# Reading a nanobody interface, mutation by mutation

The target was a blue (type 1) copper domain-containing protein from Hyphomicrobiales: MQFLRIGLALTTLAVAAPAFADSTVNVKLWDKNGDMNADAKMGLGMPANMSMAMMKIQVDKKVVPAGKVTFDVTNTSKATVHEMIVVPVTDPKKTTLPYISNENRVDEDAAGHLGEVSELDPGKSGSLTLDLKPGFYAVFCNIPDHFMNGMWATIKVQ

The starting binder was a 124-residue nanobody: AVQLQASGGGFVQPGGSLRLSCAASGFTFSTSIMGWFRQAPGKEREFVSYIKARTGGPYYADSVKGRFTISRDNSKNTVYLQMNSLRAEDTATYYCAKVGQSGNPYLEESYDYWGQGTQVTVSS

Backbone model:
Amino acid sequence: MQFLRIGLALTTLAVAAPAFADSTVNVKLWDKNGDMNADAKMGLGMPANMSMAMMKIQVDKKVVPAGKVTFDVTNTSKATVHEMIVVPVTDPKKTTLPYISNENRVDEDAAGHLGEVSELDPGKSGSLTLDLKPGFYAVFCNIPDHFMNGMWATIKVQ
Amino acid sequence: AVQLQASGGGFVQPGGSLRLSCAASGFTFSTSIMGWFRQAPGKEREFVSYIKARTGGPYYADSVKGRFTISRDNSKNTVYLQMNSLRAEDTATYYCAKVGQSGNPYLEESYDYWGQGTQVTVSS
């Protein structure tokens, strides 16, 4: 009778998942003056949407983990100043940011302004790092008329 | 060298008005967010107002909305704070500051250059 006692070293399977993944979201601020990637087949009388937009914010990630999120923002327009402002939102399917109609822009204070990459000249870039909790966020340009022209996107943080 | 020179402070009775100026040099004023903060003795510095360079703003702390007006003149590299209906609680040193290209303009840590400040005293 040979009893082989293999010392079972219980390797701890509890590897702490990296809870502190830093994320980078690449953001393009775009308009027709800078690029030809907008959908051209739009009917008259269509509600404003991303395929009708003369201006867009394009993000490379729509879902990121909670924690530090860096927005690397480039204004790809050839002619127009743009910016990116970050606000929390409750329901990303509603576009109900508080709007100042006679100024043609969002009320940034009422919307819960978390930070921005300010007014970038054509071709310029900027960077913004925020510590984001789980939830939904909007990024938008608040140059007058640009939000209503579709210059926004939403990001889920989870 | 970045310089921000705040001026226009002084003594004023409650209900009075003052206009602060902040002359800027050594950076591209026409692309910078400018802000005003204030600090009363023994208190933390607090946000008052900011204005974007070209098309955004103005924005205000709740405590000054409707009484204070921020403006800028890019041809003079100057930001202003018109303070009306002044109260004793507005007594503070007022600082102008700049944010470069990014940050949260409501938070003082987003401002990378600060003026020396100008004293405002509201007392009967």
């Amino acid at each position: 009778m040979q009893f082989l006692r293999i010392g079972l070293a219980l390797t701890t399977l509890a590897v702490a998942a990296p809870a502190f993944a830093d994320s980078t979201v690449n953001v393009k601020l775009w308009d027709k003056n800078g690029d030809m990637n907008a959908d051209a087949k739009m009917g008259l009388g269509m509600p404003a949407n991303m395929s009708m937009a003369m201006m867009k914010i394009q993000v490379d990630k729509k879902v990121v983990p909670a924690g530090k999120v860096t927005f690397d923002v480039t204004n790809t327009s050839k002619a127009t100043v743009h910016e990116m402002i970050v606000v929390p939102v409750t329901d990303p399917k509603k576009t109900t940011l508080p709007y100042i109609s006679n100024e043609n822009r969002v009320d940034e204070d009422a919307a819960g302004h978390l930070g921005e990459v300010s007014e970038l000249d054509p071709g310029k870039s900027g960077s913004l790092t925020l510590d984001l909790k789980p939830g939904f966020y909007a990024v938008f340009c608040n140059i007058p008329d640009h939000f209503m022209n579709g210059m926004w996107a939403t990001i889920k943080v989870q | 060298a970045v310089q921000l020179q705040a001026s226009g402070g002084g003594f004023v009775q409650p209900g009075g008005s003052l206009r602060l100026s902040c002359a800027a040099s050594g950076f591209t004023f026409s692309t910078s967010i400018m802000g005003w903060f204030r600090q009363a003795p023994g208190k933390e510095r607090e946000f008052v107002s900011y204005i974007k360079a070209r098309t955004g703003g103005p924005y205000y702390a709740d405590s000054v909305k409707g009484r204070f007006t921020i403006s800028r003149d890019n041809s003079k590299n100057t930001v202003y704070l018109q303070m009306n209906s002044l109260r004793a609680e507005d007594t503070a040193t007022y600082y102008c500051a700049k944010v470069g290209q990014s940050g949260n303009p409501y938070l003082e840590e987003s401002y990378d250059y600060w003026g020396q400040g100008t004293q405002v005293t509201v007392s009967s």

The site was largely acidic. On the target, a strand from L114 to V117 led into a loop carrying S118, E119 and D121. Nearby lay the helical residues E103, E108 and D109, along with E83 and the positively charged R105. The nanobody met this surface mainly through its CDR2 and CDR3 loops. Numbering is sequential along each chain and follows no antibody scheme.

All structures were computed, so every binding effect below is a prediction, not a measurement.

## 1. G57→F

The first candidate put phenylalanine in place of CDR2's G57, whose backbone hydrogen-bonded to target R105.

Predicted binding improved greatly, and the mutation was kept. The ring rested against target E103, R105 and P144. It probably covered surface that glycine left bare, since proline and the carbon stems of charged side chains make good partners for an aromatic ring. This apparently outweighed the loss of hydrogen bonds from binder Y50, A53 and R54.

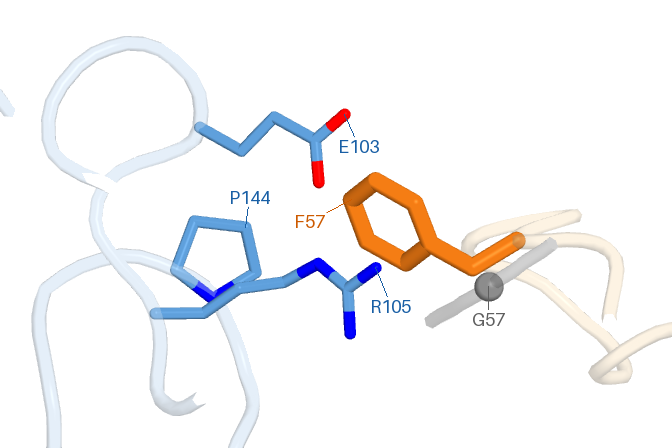
G57→F, with the old side chain in gray, the new one in orange, and target E103, R105 and P144 in blue. Throughout, dashed lines are the polar contacts of just the one model drawn; the discussion ignores those that don't recur across predictions.

## 2. F57→R

Next, arginine replaced that ring beside target E103, R105 and P144.

Against the best design so far, modelled binding was far worse. The packing disappeared, the new positive charge sat near target R105, and binder R54 lost its salt bridge to target E119. Lost packing and repulsion likely both contributed. F57 stayed.

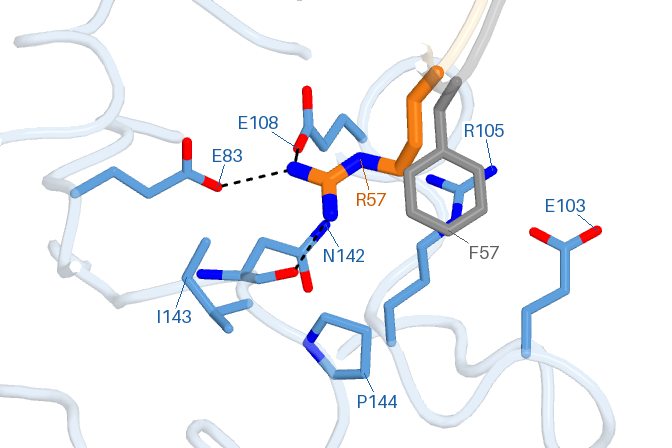
F57→R among target residues including E103, R105, E108 and P144.

## 3. P105→Y

In CDR3, binder P105 only grazed target H113 and E116. This candidate made it tyrosine.

The prediction placed it above the best design so far, and it was carried forward. Y105 lay against target E116 and S118, while binder K52 gained contacts with target S118 and E119. The larger ring plausibly filled out the interface, although binder R54 lost a salt bridge and N104 a hydrogen bond.

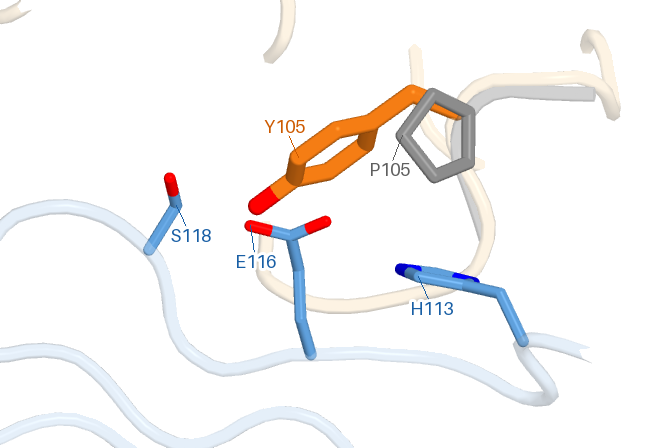
P105→Y beside target H113, E116 and S118.

## 4. G103→S

Serine replaced binder G103, which paired backbone to backbone with target E116.

Predicted engagement waned, so glycine stayed. The backbone hydrogen bond survived, but binder K52 lost its hydrogen bond to target S118, and binder S102 left target L128. Even a small side chain may disturb how CDR3 lies along the strand.

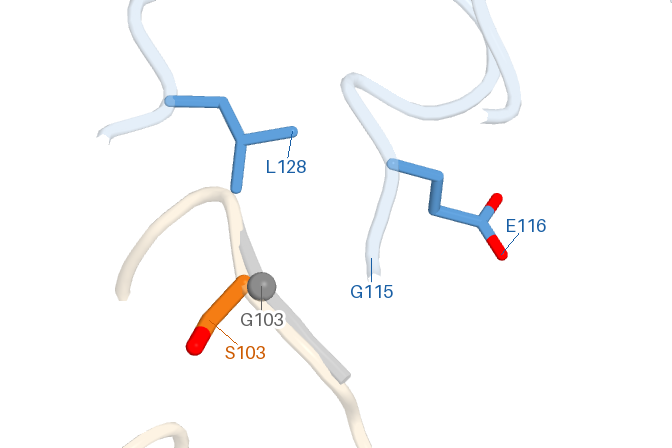
G103→S with target G115, E116 and L128.

## 5. T55→K/S102→M/Y105→H

Before these mutations, binder T55 hydrogen-bonded to target E119 through both backbone and side chain. Binder S102 touched target V117, S127 and L128, and binder Y105 covered target E116 and S118.

The variant was predicted to bind far less strongly than the best design so far. K55 found no stable partner, whereas M102 met target V117 and G126, and H105 kept tyrosine's partners. Losing the hold on E119 is a likely cause, though the mutations were not tested separately.

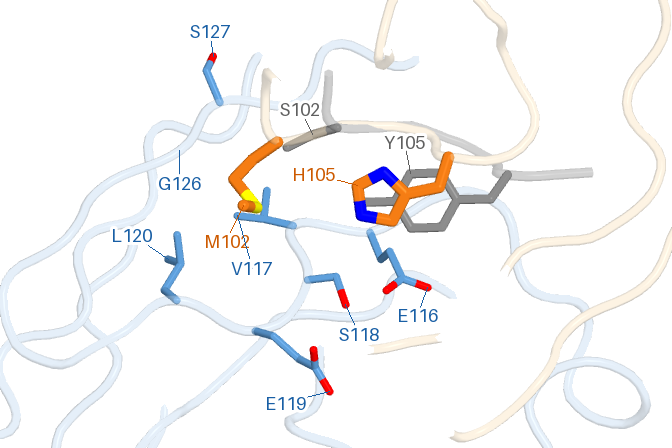
S102→M/Y105→H near target E116, V117, S118, G126 and S127.

## 6. R54→K/N104→D/Y106→R

Binder R54 contacted target E119 and formed a salt bridge with D121. In CDR3, N104 skimmed target H113 to G115, while Y106 leaned on and hydrogen-bonded to target D109.

Computationally, this candidate bound more favorably and became the best design so far. K54 preserved arginine's contacts and added target V81. D104 remained peripheral, and R106 turned to target H113, lying against it and hydrogen-bonding to its backbone. All three mutations went forward, but none can take the credit alone.

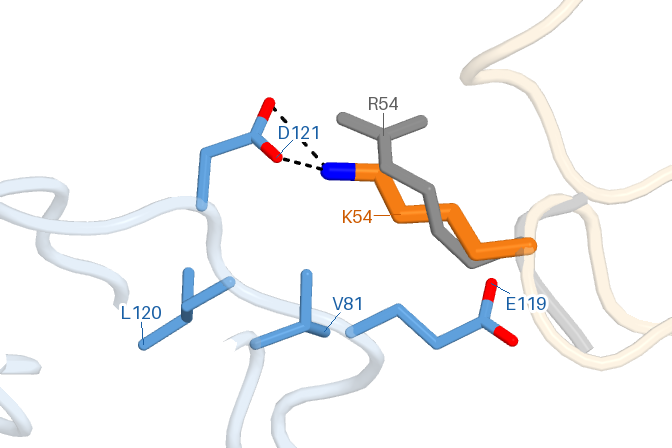
R54→K with target V81, E119, L120 and D121.

## 7. K54→H

Histidine then replaced binder K54, which touched target V81 and E119 and paired with D121.

This left predicted binding about the same, and lysine was retained. H54 kept the packing and the backbone hydrogen bond to E119 but lacked the salt bridge, suggesting that this charge pair contributed little.

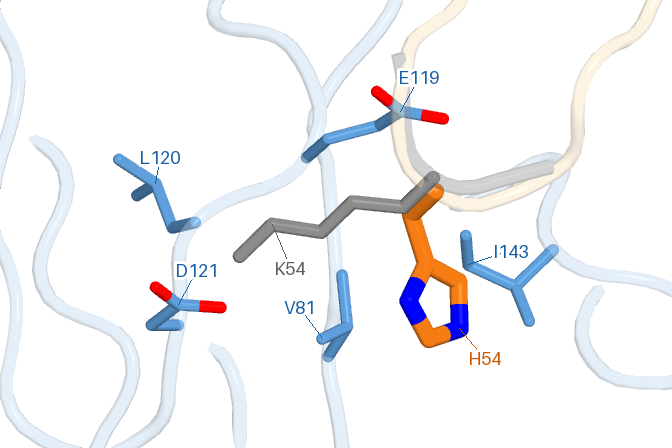
K54→H near target V81, E119 and D121.

## 8. K54→N/T55→I/S102→N

Binder K54 and T55 both held target E119, with K54 also reaching V81 and D121. Binder S102 rested on target V117.

The computed result was worse than the best design so far. N54 lost the salt bridge, and I55 traded its E119 hydrogen bonds for contact with target P144. N102 added target S127 and L128. Since the salt bridge had seemed dispensable, suspicion falls on isoleucine, which lacks threonine's hydroxyl, but its effect was not isolated.

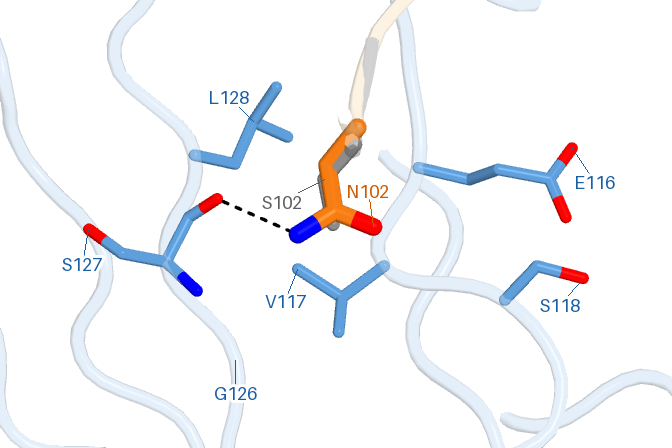
S102→N near target V117, S127 and L128.

## 9. D104→P

Binder D104, in only glancing contact with target H113, L114 and G115, became proline.

The prediction put this candidate far below the best design so far. P104 settled against H113 and L114. Binder R106 abandoned target H113 for D109, and framework K65 lost its salt bridge to that aspartate. Proline restricts the backbone and has no amide hydrogen, so it may have strained CDR3 despite the added contact.

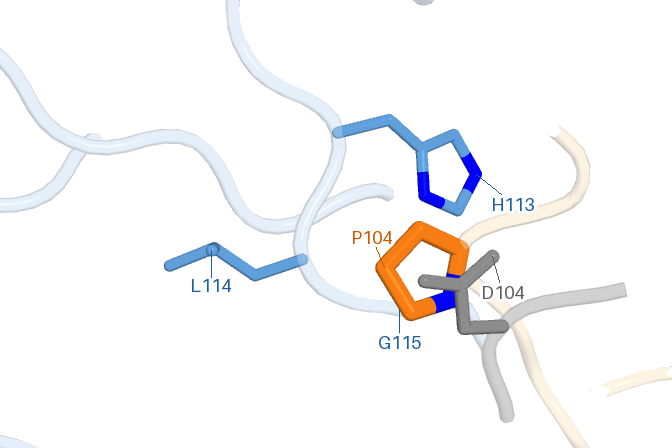
D104→P beside target H113, L114 and G115.

## 10. Y50→R/A53→R/K54→N

In CDR2, Y50 had scarcely reached the target. The backbone of A53 hydrogen-bonded to target E119, and binder K54 contacted target V81, E119 and D121.

Modelled engagement fell sharply. Yet R50 formed salt bridges with target E108 and E116, and R53 with target D121. Elsewhere, binder K52, F57 and R106 lost packing, and binder D62 approached the like-charged target D109. The bulky arginines may have unsettled the fit, costing more than their charge pairs returned.

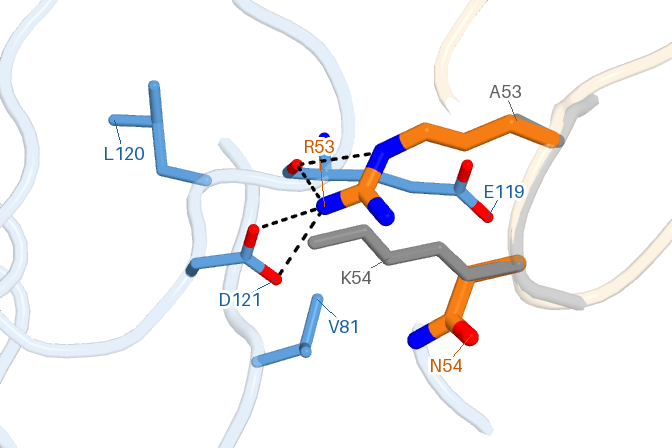
A53→R/K54→N with target V81, E119, L120 and D121.

## 11. I33→T/F57→Y/R106→Y

CDR1's I33 lightly brushed target S118 and E119. Binder F57 sat against target E103, R105 and P144, and binder R106 held target H113.

This variant was expected to bind much less strongly than the best design so far. T33 stayed marginal, Y57 lost contact with E103, and Y106 exchanged H113 for a hydrogen bond to target D109. An added hydroxyl may suit position 57 poorly, although either companion mutation could share the blame.

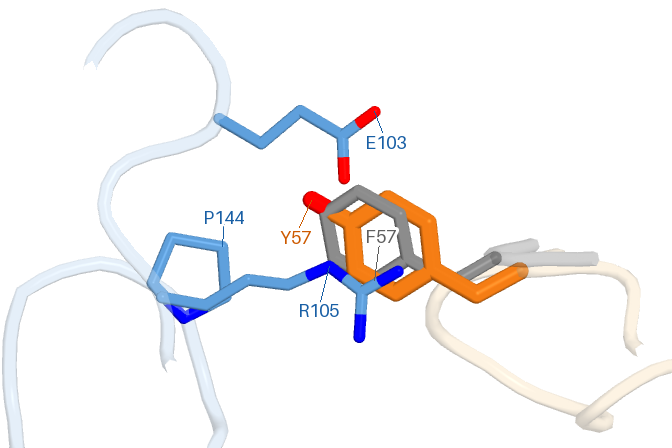
F57→Y against target E103, R105 and P144.

## 12. I33→R/F57→R/Y105→P

This candidate changed the binder's peripheral I33 along with F57, which covered target E103, R105 and P144, and Y105, which covered target E116 and S118.

Its computed binding compared very unfavorably with the best design so far. R33 made a salt bridge to target E116, and R57 made one to target E103 while sitting near the like-charged R105. P105 hardly reached the target. The result agreed with the earlier single mutations favoring rings at binder positions 57 and 105.

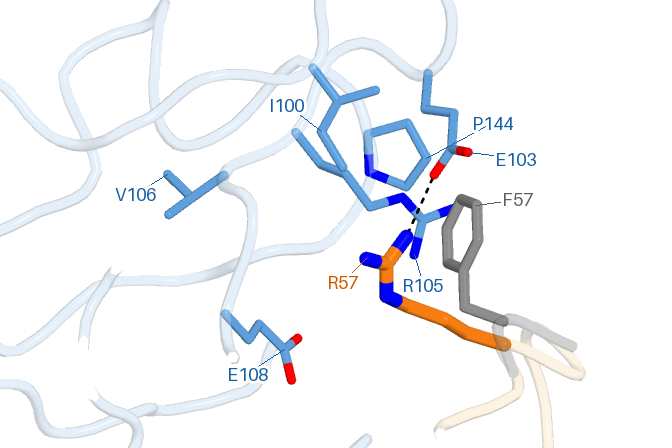
F57→R with target residues including E103, R105, V106 and P144.

## 13. A53→M

Methionine replaced binder A53, whose backbone hydrogen-bonded to target E119.

The mutation greatly worsened predicted binding. M53 lost that bond and made little contact, and binder K52 stopped packing against target S118, although binder Y105 gained a hydrogen bond there. A long side chain probably prevented CDR2 from seating well, which would also fit the result with A53→R.

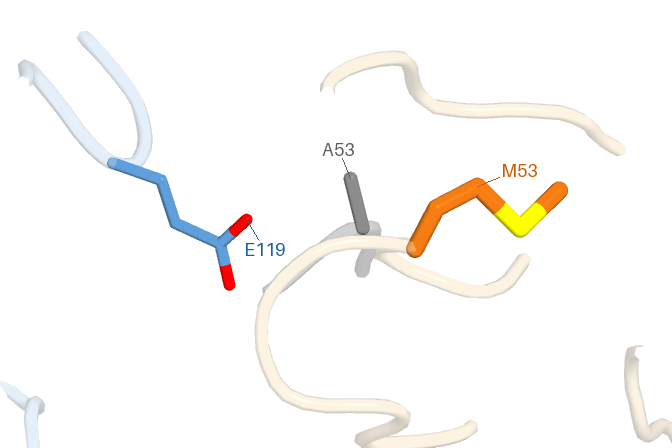
A53→M beside target E119.

## 14. I33→R/T55→M/D104→E

Binder I33 and D104 lay at the fringe of the interface, whereas T55 hydrogen-bonded to target E119.

Relative to the best design so far, the prediction was worse. R33 paired with target E116, and E104 reached target H113 and L114. M55 kept its backbone bond and touched target I143, but lost the side-chain bond to E119. That loss may have mattered, as may reduced packing by binder K52 and F57.

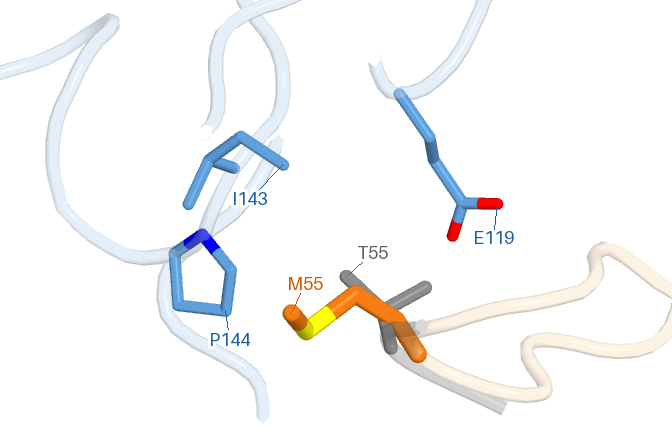
T55→M with target E119, I143 and P144.

## 15. D104→R

This mutation reversed the charge of binder D104, which sat loosely beside target H113 to G115.

The model placed it level with the best design so far, and aspartate stayed. R104 touched target L114 and took over binder R106's hydrogen bond to the H113 backbone. R106 paired with target D109, while binder K52 and K65 each lost a salt bridge. Gains and losses may have cancelled.

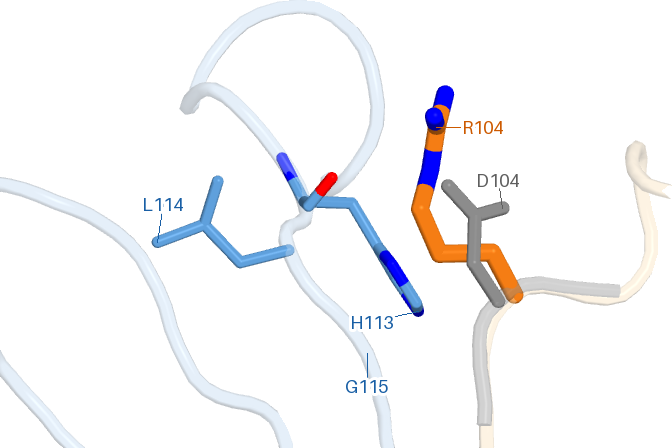
D104→R with target H113, L114 and G115.

## 16. G103→L

Leucine replaced binder G103, the backbone partner of target E116.

Predicted engagement weakened. As with serine, the backbone bond persisted while contact slipped elsewhere, here between binder R106 and target H113. The contacts do not fully explain the drop, but both results suggest a need for glycine's small size or flexibility.

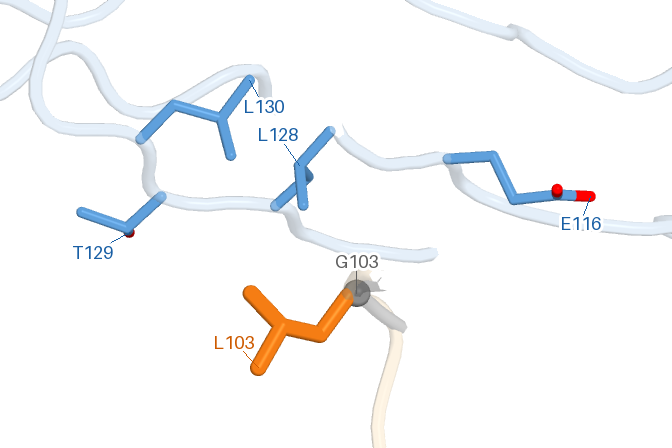
G103→L near target E116, L128, T129 and L130.

## 17. D104→Y

Tyrosine was tried in place of binder D104, with its faint contacts to target H113 to G115.

The variant was predicted to bind about as strongly as the best design so far and was not adopted. Y104 lay against H113, while binder R106 replaced K65 as the partner of target D109. The same exchange had accompanied proline, so proline's penalty more likely came from its backbone constraints.

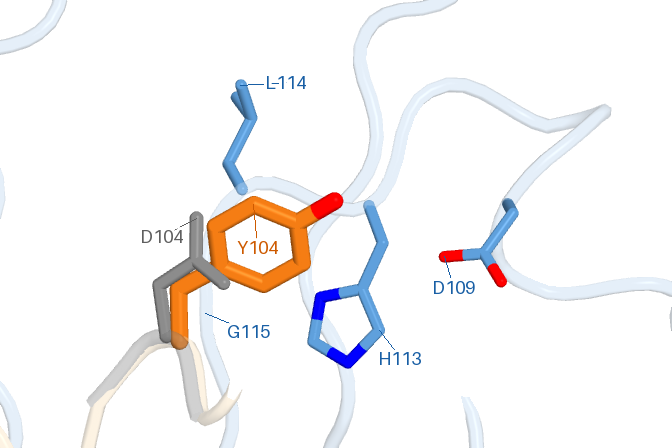
D104→Y with target D109, H113, L114 and G115.

## What this target wants

The best design overall was candidate 6, carrying R54→K/G57→F/N104→D/P105→Y/Y106→R. It had a confidently modelled interface and far better predicted binding than the start.

Its sequence was: AVQLQASGGGFVQPGGSLRLSCAASGFTFSTSIMGWFRQAPGKEREFVSYIKAKTGFPYYADSVKGRFTISRDNSKNTVYLQMNSLRAEDTATYYCAKVGQSGDYRLEESYDYWGQGTQVTVSS

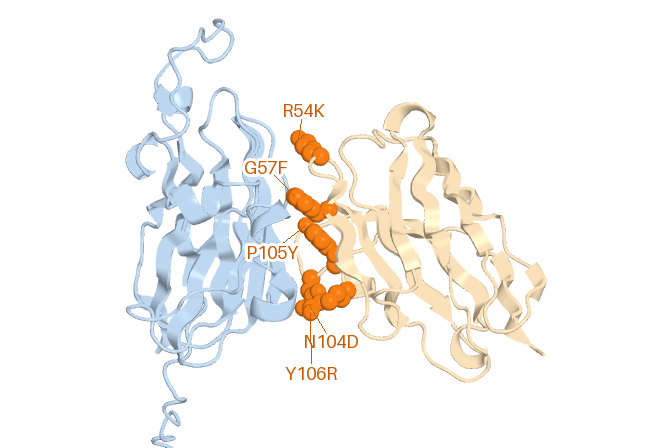
The final complex, with the target in pale blue, the binder in pale orange, and side chains that differ from the start as orange spheres.

The predictions most clearly favor aromatic packing: phenylalanine at binder position 57 against target E103, R105 and P144, and tyrosine at binder position 105 against target E116 and S118. They also favor small residues where the binder's backbone meets the target, namely alanine at 53 and glycine at 103. Threonine at 55 appears useful for holding target E119, though it was only changed in combinations.

Binder K52, paired with target E83, E108 and E116, and binder Y59, hydrogen-bonded to target R105 and E108, also carried the modelled interface but were never varied. Binder R106 held target H113, with its individual value unresolved. There was more freedom at binder position 54, which accepted lysine or histidine, and at 104, which accepted aspartate, arginine or tyrosine.

The predictions argue against arginine at 57, bulk at 53, side chains at 103 and proline at 104. Acidic as this site is, they favor a close fit over additional salt bridges.